The starting design was a 93-residue minibinder modelled against a galectin from Bacteroidia, possibly one domain of the full protein.

Target: MVLSFNQNFPEKIINGTKIHTIHQDTTGRWKAGMKIQFATGARTEAYNQFHEAECTGVQDIEIRYTDMRGAVEIYIDGKHLGTWHRFMPPRSVNVADVLRLAVNDGFEGVTEFLNWFQRDFKGKVIHWTDVRY

Starting design: MEEEKRIREQVKKRIEKLAKKRPRAGKVLKGLLEDGVNPAIVLYLVEIFEYPEFKKYKDLDELAKYIKKNKDYFRGEDGLKLYDKLKEQIKRN

Co-folded model of the target and the binder:
Amino acid sequence: MVLSFNQNFPEKIINGTKIHTIHQDTTGRWKAGMKIQFATGARTEAYNQFHEAECTGVQDIEIRYTDMRGAVEIYIDGKHLGTWHRFMPPRSVNVADVLRLAVNDGFEGVTEFLNWFQRDFKGKVIHWTDVRY
Amino acid sequence: MEEEKRIREQVKKRIEKLAKKRPRAGKVLKGLLEDGVNPAIVLYLVEIFEYPEFKKYKDLDELAKYIKKNKDYFRGEDGLKLYDKLKEQIKRN
Repeated sequence: MVLSFNQNFPEKIINGTKIHTIHQDTTGRWKAGMKIQFATGARTEAYNQFHEAECTGVQDIEIRYTDMRGAVEIYIDGKHLGTWHRFMPPRSVNVADVLRLAVNDGFEGVTEFLNWFQRDFKGKVIHWTDVRY
Repeated sequence: MEEEKRIREQVKKRIEKLAKKRPRAGKVLKGLLEDGVNPAIVLYLVEIFEYPEFKKYKDLDELAKYIKKNKDYFRGEDGLKLYDKLKEQIKRN
């Protein structure tokens, strides 16, 4: 089954710095054991598969933008992973796990991660390694 | 295994970028990494120096004071230990 990516991710996926992806997957199509076909240009004439792996698991993710002083709450499988306070950084909670999530998803840190996920989000973390949250 | 190595390498690269504009801050943060501070926490401090809303933490002494005042927010790292190590690195550099 195909996962489509922006052009900045293929190198990171191939070299192992991006080890999962966050996708809406509203119908719950992804499950452990499924073959992942990593591509750019999905559903276009420029379609290019650049990698393959096996899905090793799926975790629920929710990103909640709150009104409370720029707090962004992140939940994995319904459990609070951590809170990032954009305007009051030392108030961020469990920052090591939030930074771990962002880096494993192919970002330089949480700032770049939240520039990508700029609003409330509900979806799945699709894994192809043993890493879990 | 590989995850910790990847995060540590990411942190080293980010410290090198920071050091181009803020060499003293770069030396201090590299020292924290060498002292065994969790690489994710060191990366968090790097982000403080790079994020526009946090520009007021230009002075390492102000950052140390802020960490001390807010030590309870650093789950997964003892805030007082972080503050002590930061103060030591500031004295060295």

The binder's third helix lay across a largely nonpolar target patch of Trp84, Pro89, Val95, Ala96 and Leu99. Its first helix reached target Arg100, Asn104 and Glu108, while its fourth rested on target Pro90 and Arg91. All structures and binding outcomes here were computed, and none was measured. Each mutant was made from, and compared with, the best design so far, called the incumbent.

## Mutant 1: Ile7Phe

Ile7Phe increased predicted affinity and was carried forward. In the binder's first helix, isoleucine had packed against target Arg100; phenylalanine kept that contact and added Val103. The broader ring probably covered more nonpolar surface. Nearby, binder Glu4 replaced Glu3 in the salt bridge to Arg100.

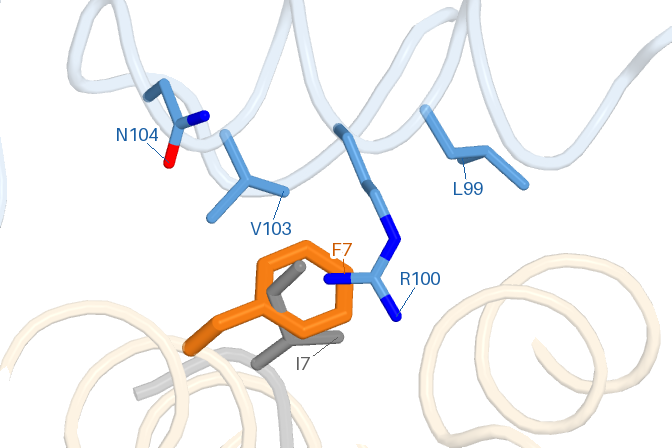
Ile7Phe beside target Arg100 and Val103, with the old side chain gray, the new one orange and target residues blue. These views use one predicted model apiece and draw its polar contacts as dashes; some don't hold up in repeat predictions, and the text doesn't count them.

## Mutant 2: Leu43Glu

Leu43Glu was predicted to be very harmful. Leucine in the third helix had rested on target Leu99, whereas the mutant could not be placed reliably. Burying a carboxylate against a hydrocarbon side chain is costly, a likely explanation.

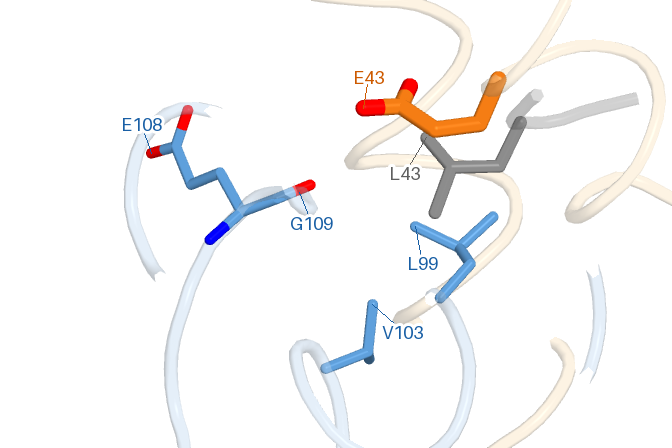
Leu43Glu near target Leu99, Val103 and Glu108.

## Mutant 3: Arg14Gly and Ala40Val

With Arg14Gly and Ala40Val, predicted affinity fell sharply. In the first helix, glycine lost arginine's contact with target Glu108. In the third, valine kept alanine's contact with target Ala96 but traded Arg100 for Leu99. Glycine and beta-branched valine both suit helices poorly, so either could have been responsible.

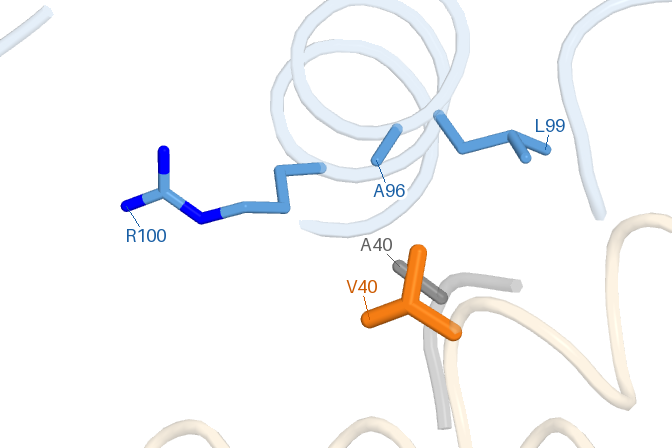
Ala40Val with target Ala96, Leu99 and Arg100.

## Mutant 4: Ala40Leu

Ala40Leu outperformed the incumbent in silico and replaced it. Leucine retained alanine's contacts with target Ala96 and Arg100 and also reached Leu99, plausibly filling space that a methyl group had left open. Binder Glu3 took back the Arg100 salt bridge, and binder Arg6 gained a hydrogen bond to target Asn104.

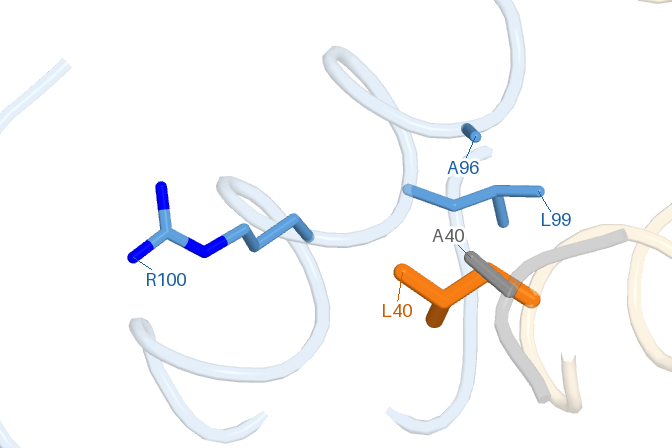
Ala40Leu against target Ala96, Leu99 and Arg100.

## Mutant 5: Phe54Met and Asn70Thr

The mutant carrying Phe54Met and Asn70Thr ranked higher and became the incumbent. In a binder loop, phenylalanine had touched target Pro89, while methionine spread over Met88, Pro89 and Pro90. In the fourth helix, threonine only grazed Pro90, where asparagine had packed. Binder Tyr73 also gained a backbone hydrogen bond with target Asn94, and binder Phe74 and Arg75 reached target Val95 and Asp97, respectively. Flexible methionine may have fitted the target loop better, but neither mutation was tried alone.

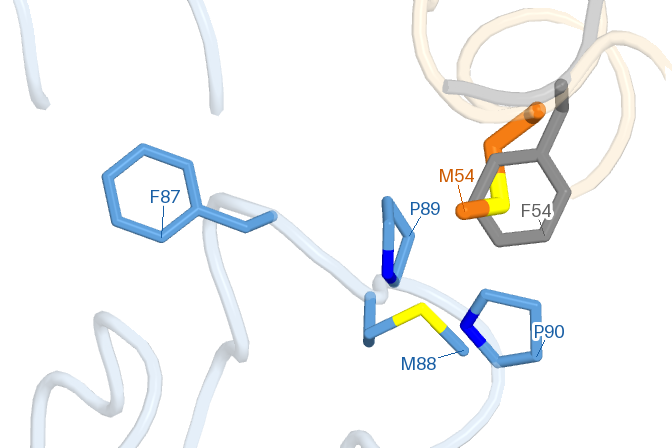
Phe54Met alongside target Met88, Pro89 and Pro90.

## Mutant 6: Gln10Ser and Lys17Asn

Together, Gln10Ser and Lys17Asn greatly decreased predicted affinity, and no dependable binding arrangement emerged. In the incumbent's first helix, Gln10 had only brushed target Thr17 and Val103, and Lys17 had no lasting target contact. Contacts therefore did not explain the loss, though both replacements are weaker helix formers.

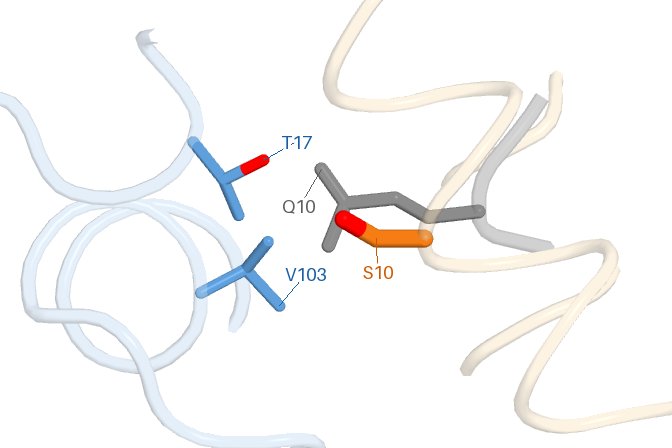
Gln10Ser near target Thr17 and Val103.

## Mutant 7: Tyr44Phe

Tyr44Phe ranked far below the incumbent. Tyrosine in the third helix had packed against target Trp84, Pro89 and Val95; phenylalanine kept Trp84 but exchanged the others for Pro90. The missing hydroxyl may have helped position the ring. It was a plausible source of the starting design's hydrogen bond to the Pro89 backbone, although the incumbent showed no such bond.

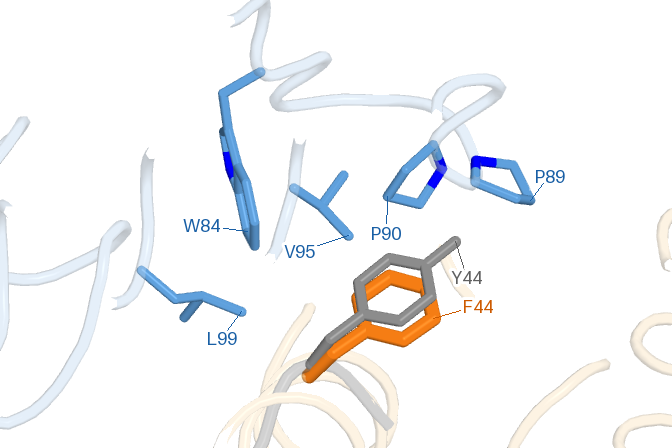
Tyr44Phe among target Trp84, Pro89, Pro90 and Val95.

## Mutant 8: Leu40Met and Glu47Ile

Combining Leu40Met with Glu47Ile was predicted to do considerable harm. The binder sat differently: methionine met target Trp84, Pro90 and Val95, away from leucine's site, and isoleucine met Ala96. Glu47, also in the third helix, had hydrogen-bonded to the backbone of target Val110 and Thr111 and to the Thr111 side chain. Isoleucine could not supply those bonds, which may have unseated the helix, though the mutations' effects could not be separated.

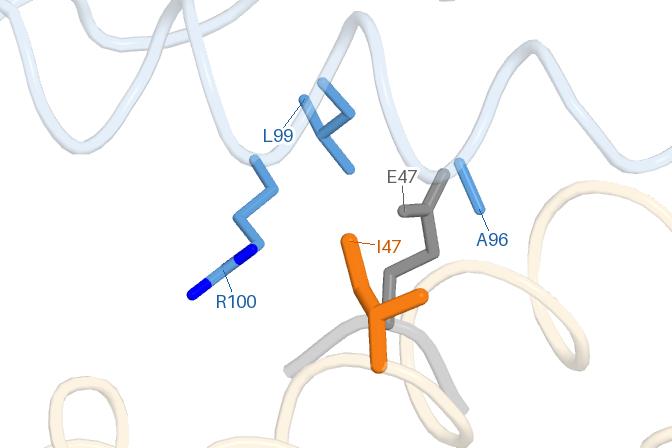
Glu47Ile with target Ala96, Leu99 and Arg100, the old binder superimposed on the new pose.

## Mutant 9: Glu47Ala

Predicted affinity dropped steeply with Glu47Ala, and the binder's placement became uncertain. Alanine lacked both glutamate's reach toward target Trp84 and Gly109 and its hydrogen-bonding carboxylate. This single mutation suggested that the bonds to target Val110 and Thr111 anchored the third helix.

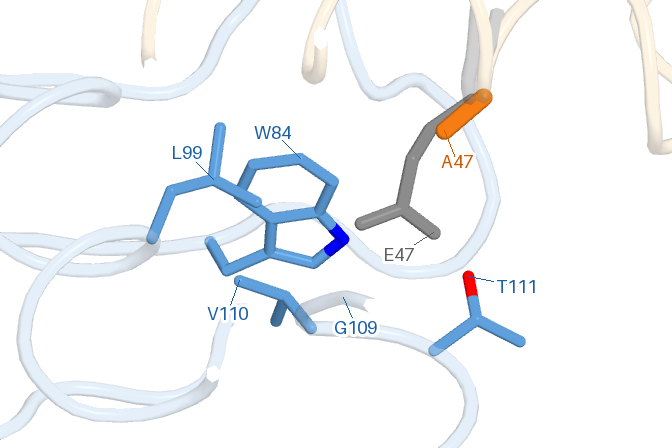
Glu47Ala near target Trp84, Val110 and Thr111, overlaid on the earlier design's pose.

## Mutant 10: Tyr44Asp

Tyr44Asp underperformed badly in silico, yielding no convincing complex. A short, charged side chain replaced the ring that had covered target Trp84, Pro89 and Val95, probably sacrificing packing while bringing charge into nonpolar surroundings.

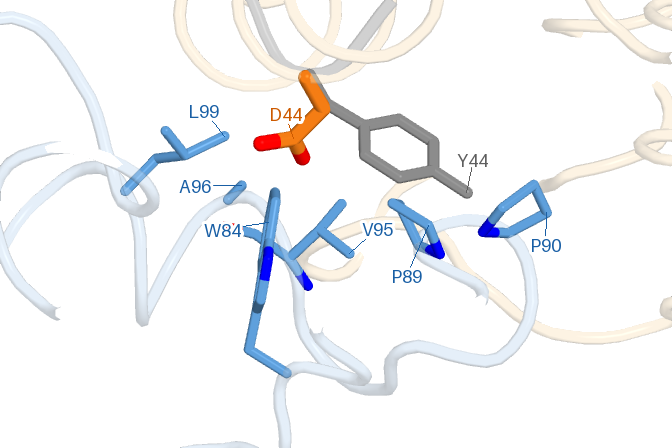
Tyr44Asp among target Trp84, Pro89 and Val95, placed on the earlier design's pose.

## Mutant 11: Tyr51Ser and Tyr57Phe

Predicted affinity decreased with Tyr51Ser and Tyr57Phe, both in binder loop positions. Tyr51 had hydrogen-bonded to target Trp84, Thr111 and the Arg86 backbone while packing on Arg86 and Pro89; serine merely skimmed Arg86. Phe57 packed on target Pro89, where tyrosine had lightly touched Met88 and Pro90. Serine's short reach seemed the likelier cause, but was not tested separately.

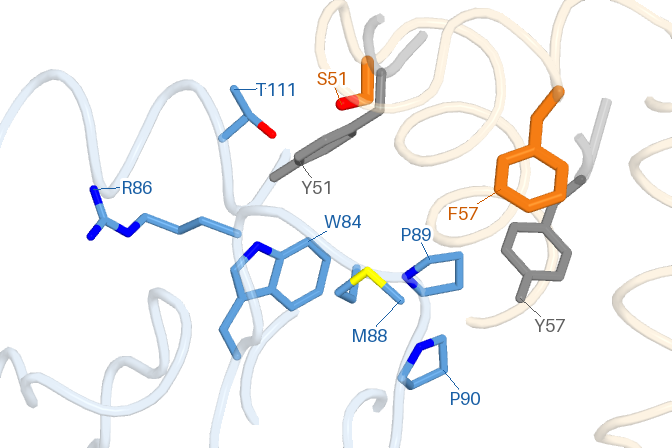
Tyr51Ser and Tyr57Phe with target Trp84, Arg86, Pro89 and Thr111.

## Mutant 12: Ile48Tyr

Ile48Tyr ranked much lower. Isoleucine in the third helix had sat against target Pro90, and with tyrosine the binder had no well-defined position. The larger ring may not have fitted beside the target's stiff proline pair.

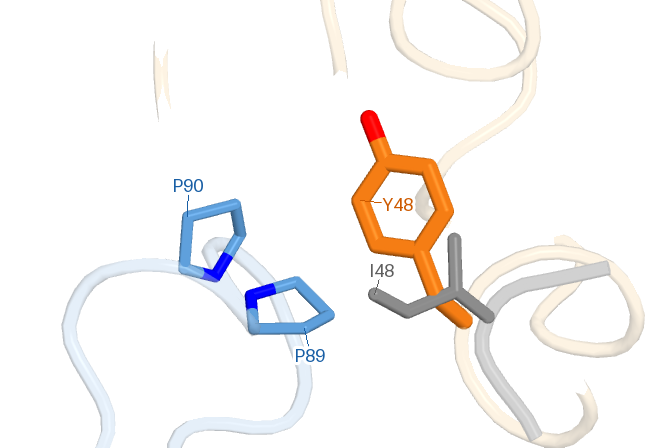
Ile48Tyr next to target Pro89 and Pro90.

## Mutant 13: Arg6Tyr

Arg6Tyr caused a large fall in predicted affinity, leaving no trustworthy pose. From the first helix, arginine had hydrogen-bonded to target Asn104 and the Gly16 backbone while lying against Thr17. Tyrosine presumably could not match that flexible reach and spread of hydrogen-bond donors.

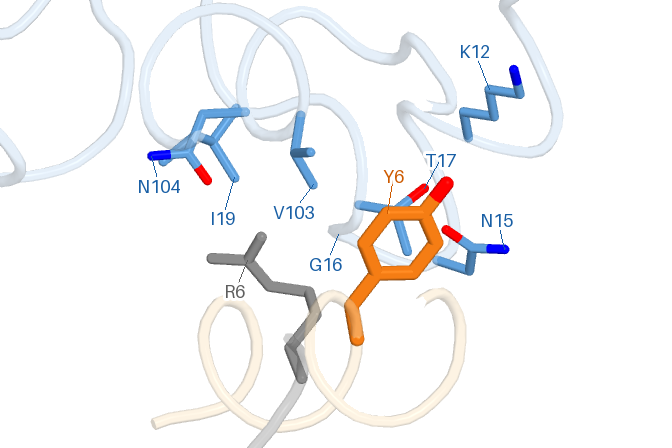
Arg6Tyr near target Gly16, Thr17 and Asn104, superimposed on the earlier design's pose.

## Mutant 14: Arg6Glu and Leu40Glu

The pairing of Arg6Glu and Leu40Glu was predicted to be severely harmful, and the binder could not be located reliably. Glu6 could not donate arginine's hydrogen bonds to target Gly16 and Asn104, while Glu40 put charge where leucine had covered target Ala96 and Leu99. Either change might have sufficed.

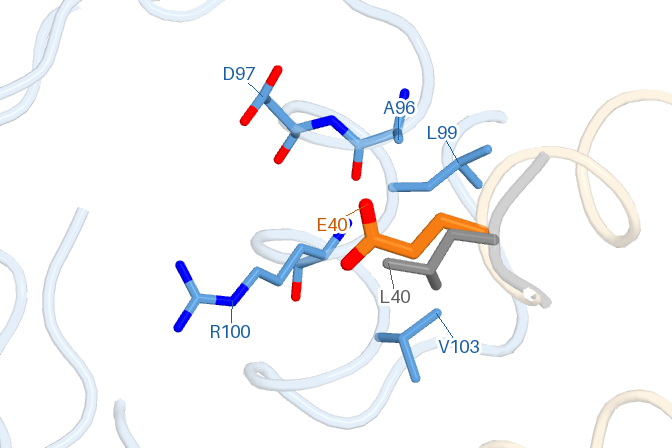
Leu40Glu by target Ala96, Leu99 and Arg100, overlaid on the earlier design's pose.

## Mutant 15: Tyr44Ile

Tyr44Ile underperformed the incumbent by a wide margin in silico. Isoleucine kept target Val95 and gained Pro90 but lost Trp84 and Pro89, while binder Phe7 lost target Arg100 and Asn104. Alongside the phenylalanine and aspartate mutants, this suggested that the site needed tyrosine's particular shape and hydroxyl, beyond simple hydrophobicity.

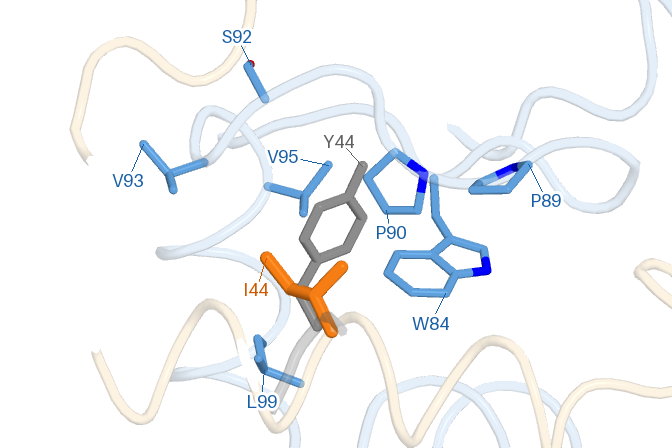
Tyr44Ile among target Trp84, Pro89, Pro90 and Val95.

## Mutant 16: Leu40Asp

With Leu40Asp, predicted affinity was far lower. Aspartate kept target Ala96 and formed a salt bridge with Arg100, but gave up Leu99. Binder Glu3 lost its Arg100 bridge as Glu4 gained one. The new charge pairing apparently did not repay the lost nonpolar packing.

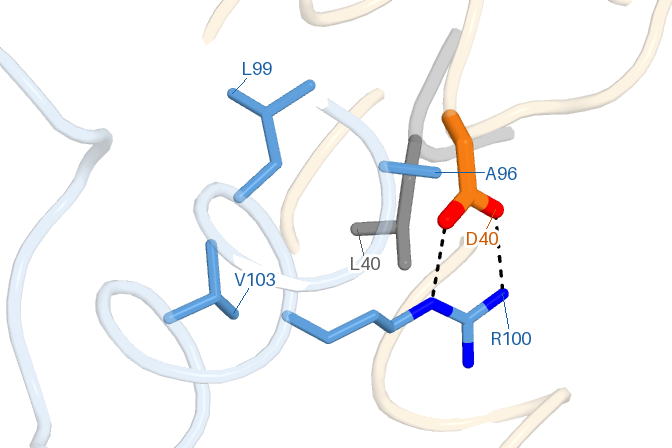
Leu40Asp facing target Ala96, Leu99 and Arg100.

## The final design and its target

The best design was mutant 5, carrying Ile7Phe, Ala40Leu, Phe54Met and Asn70Thr. It ranked far above the start, with a confidently predicted interface.

Final design: MEEEKRFREQVKKRIEKLAKKRPRAGKVLKGLLEDGVNPLIVLYLVEIFEYPEMKKYKDLDELAKYIKKTKDYFRGEDGLKLYDKLKEQIKRN

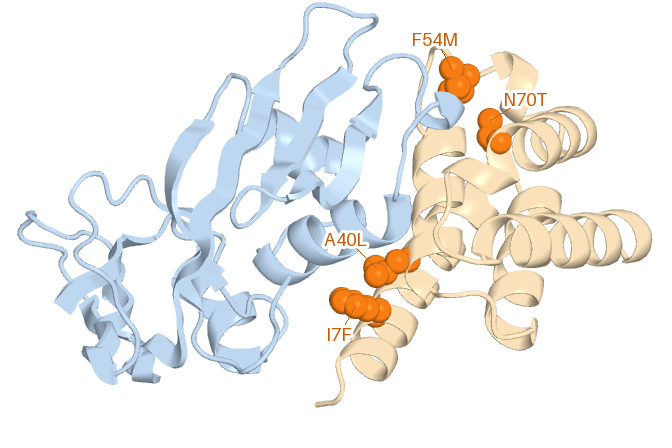
The whole final complex, target pale blue and binder pale orange, with side chains that differ from the start as orange spheres.

The predictions favored a well-fitted nonpolar core on the binder's third helix: Leu40 and Leu43 against target Leu99, Tyr44 against target Trp84, Pro89 and Val95, and compact Ile48 beside target Pro90. On the first helix, they favored aromatic Phe7 over target Arg100 and Val103.

Around that core, they favored long hydrogen-bonding side chains: binder Glu47 accepting from target Val110 and Thr111, and binder Arg6 donating to target Gly16 and Asn104. Binder Tyr51 and Met54 along the target's Arg86 to Pro90 stretch also appeared useful, though the evidence came only from paired mutations.

The predictions argued against acidic residues at binder positions 40, 43 and 44, even with a salt bridge available, and against bulky tyrosine at 48. They also disfavored giving up binder Arg6 or Glu47, or replacing Tyr44 with even its close relative phenylalanine.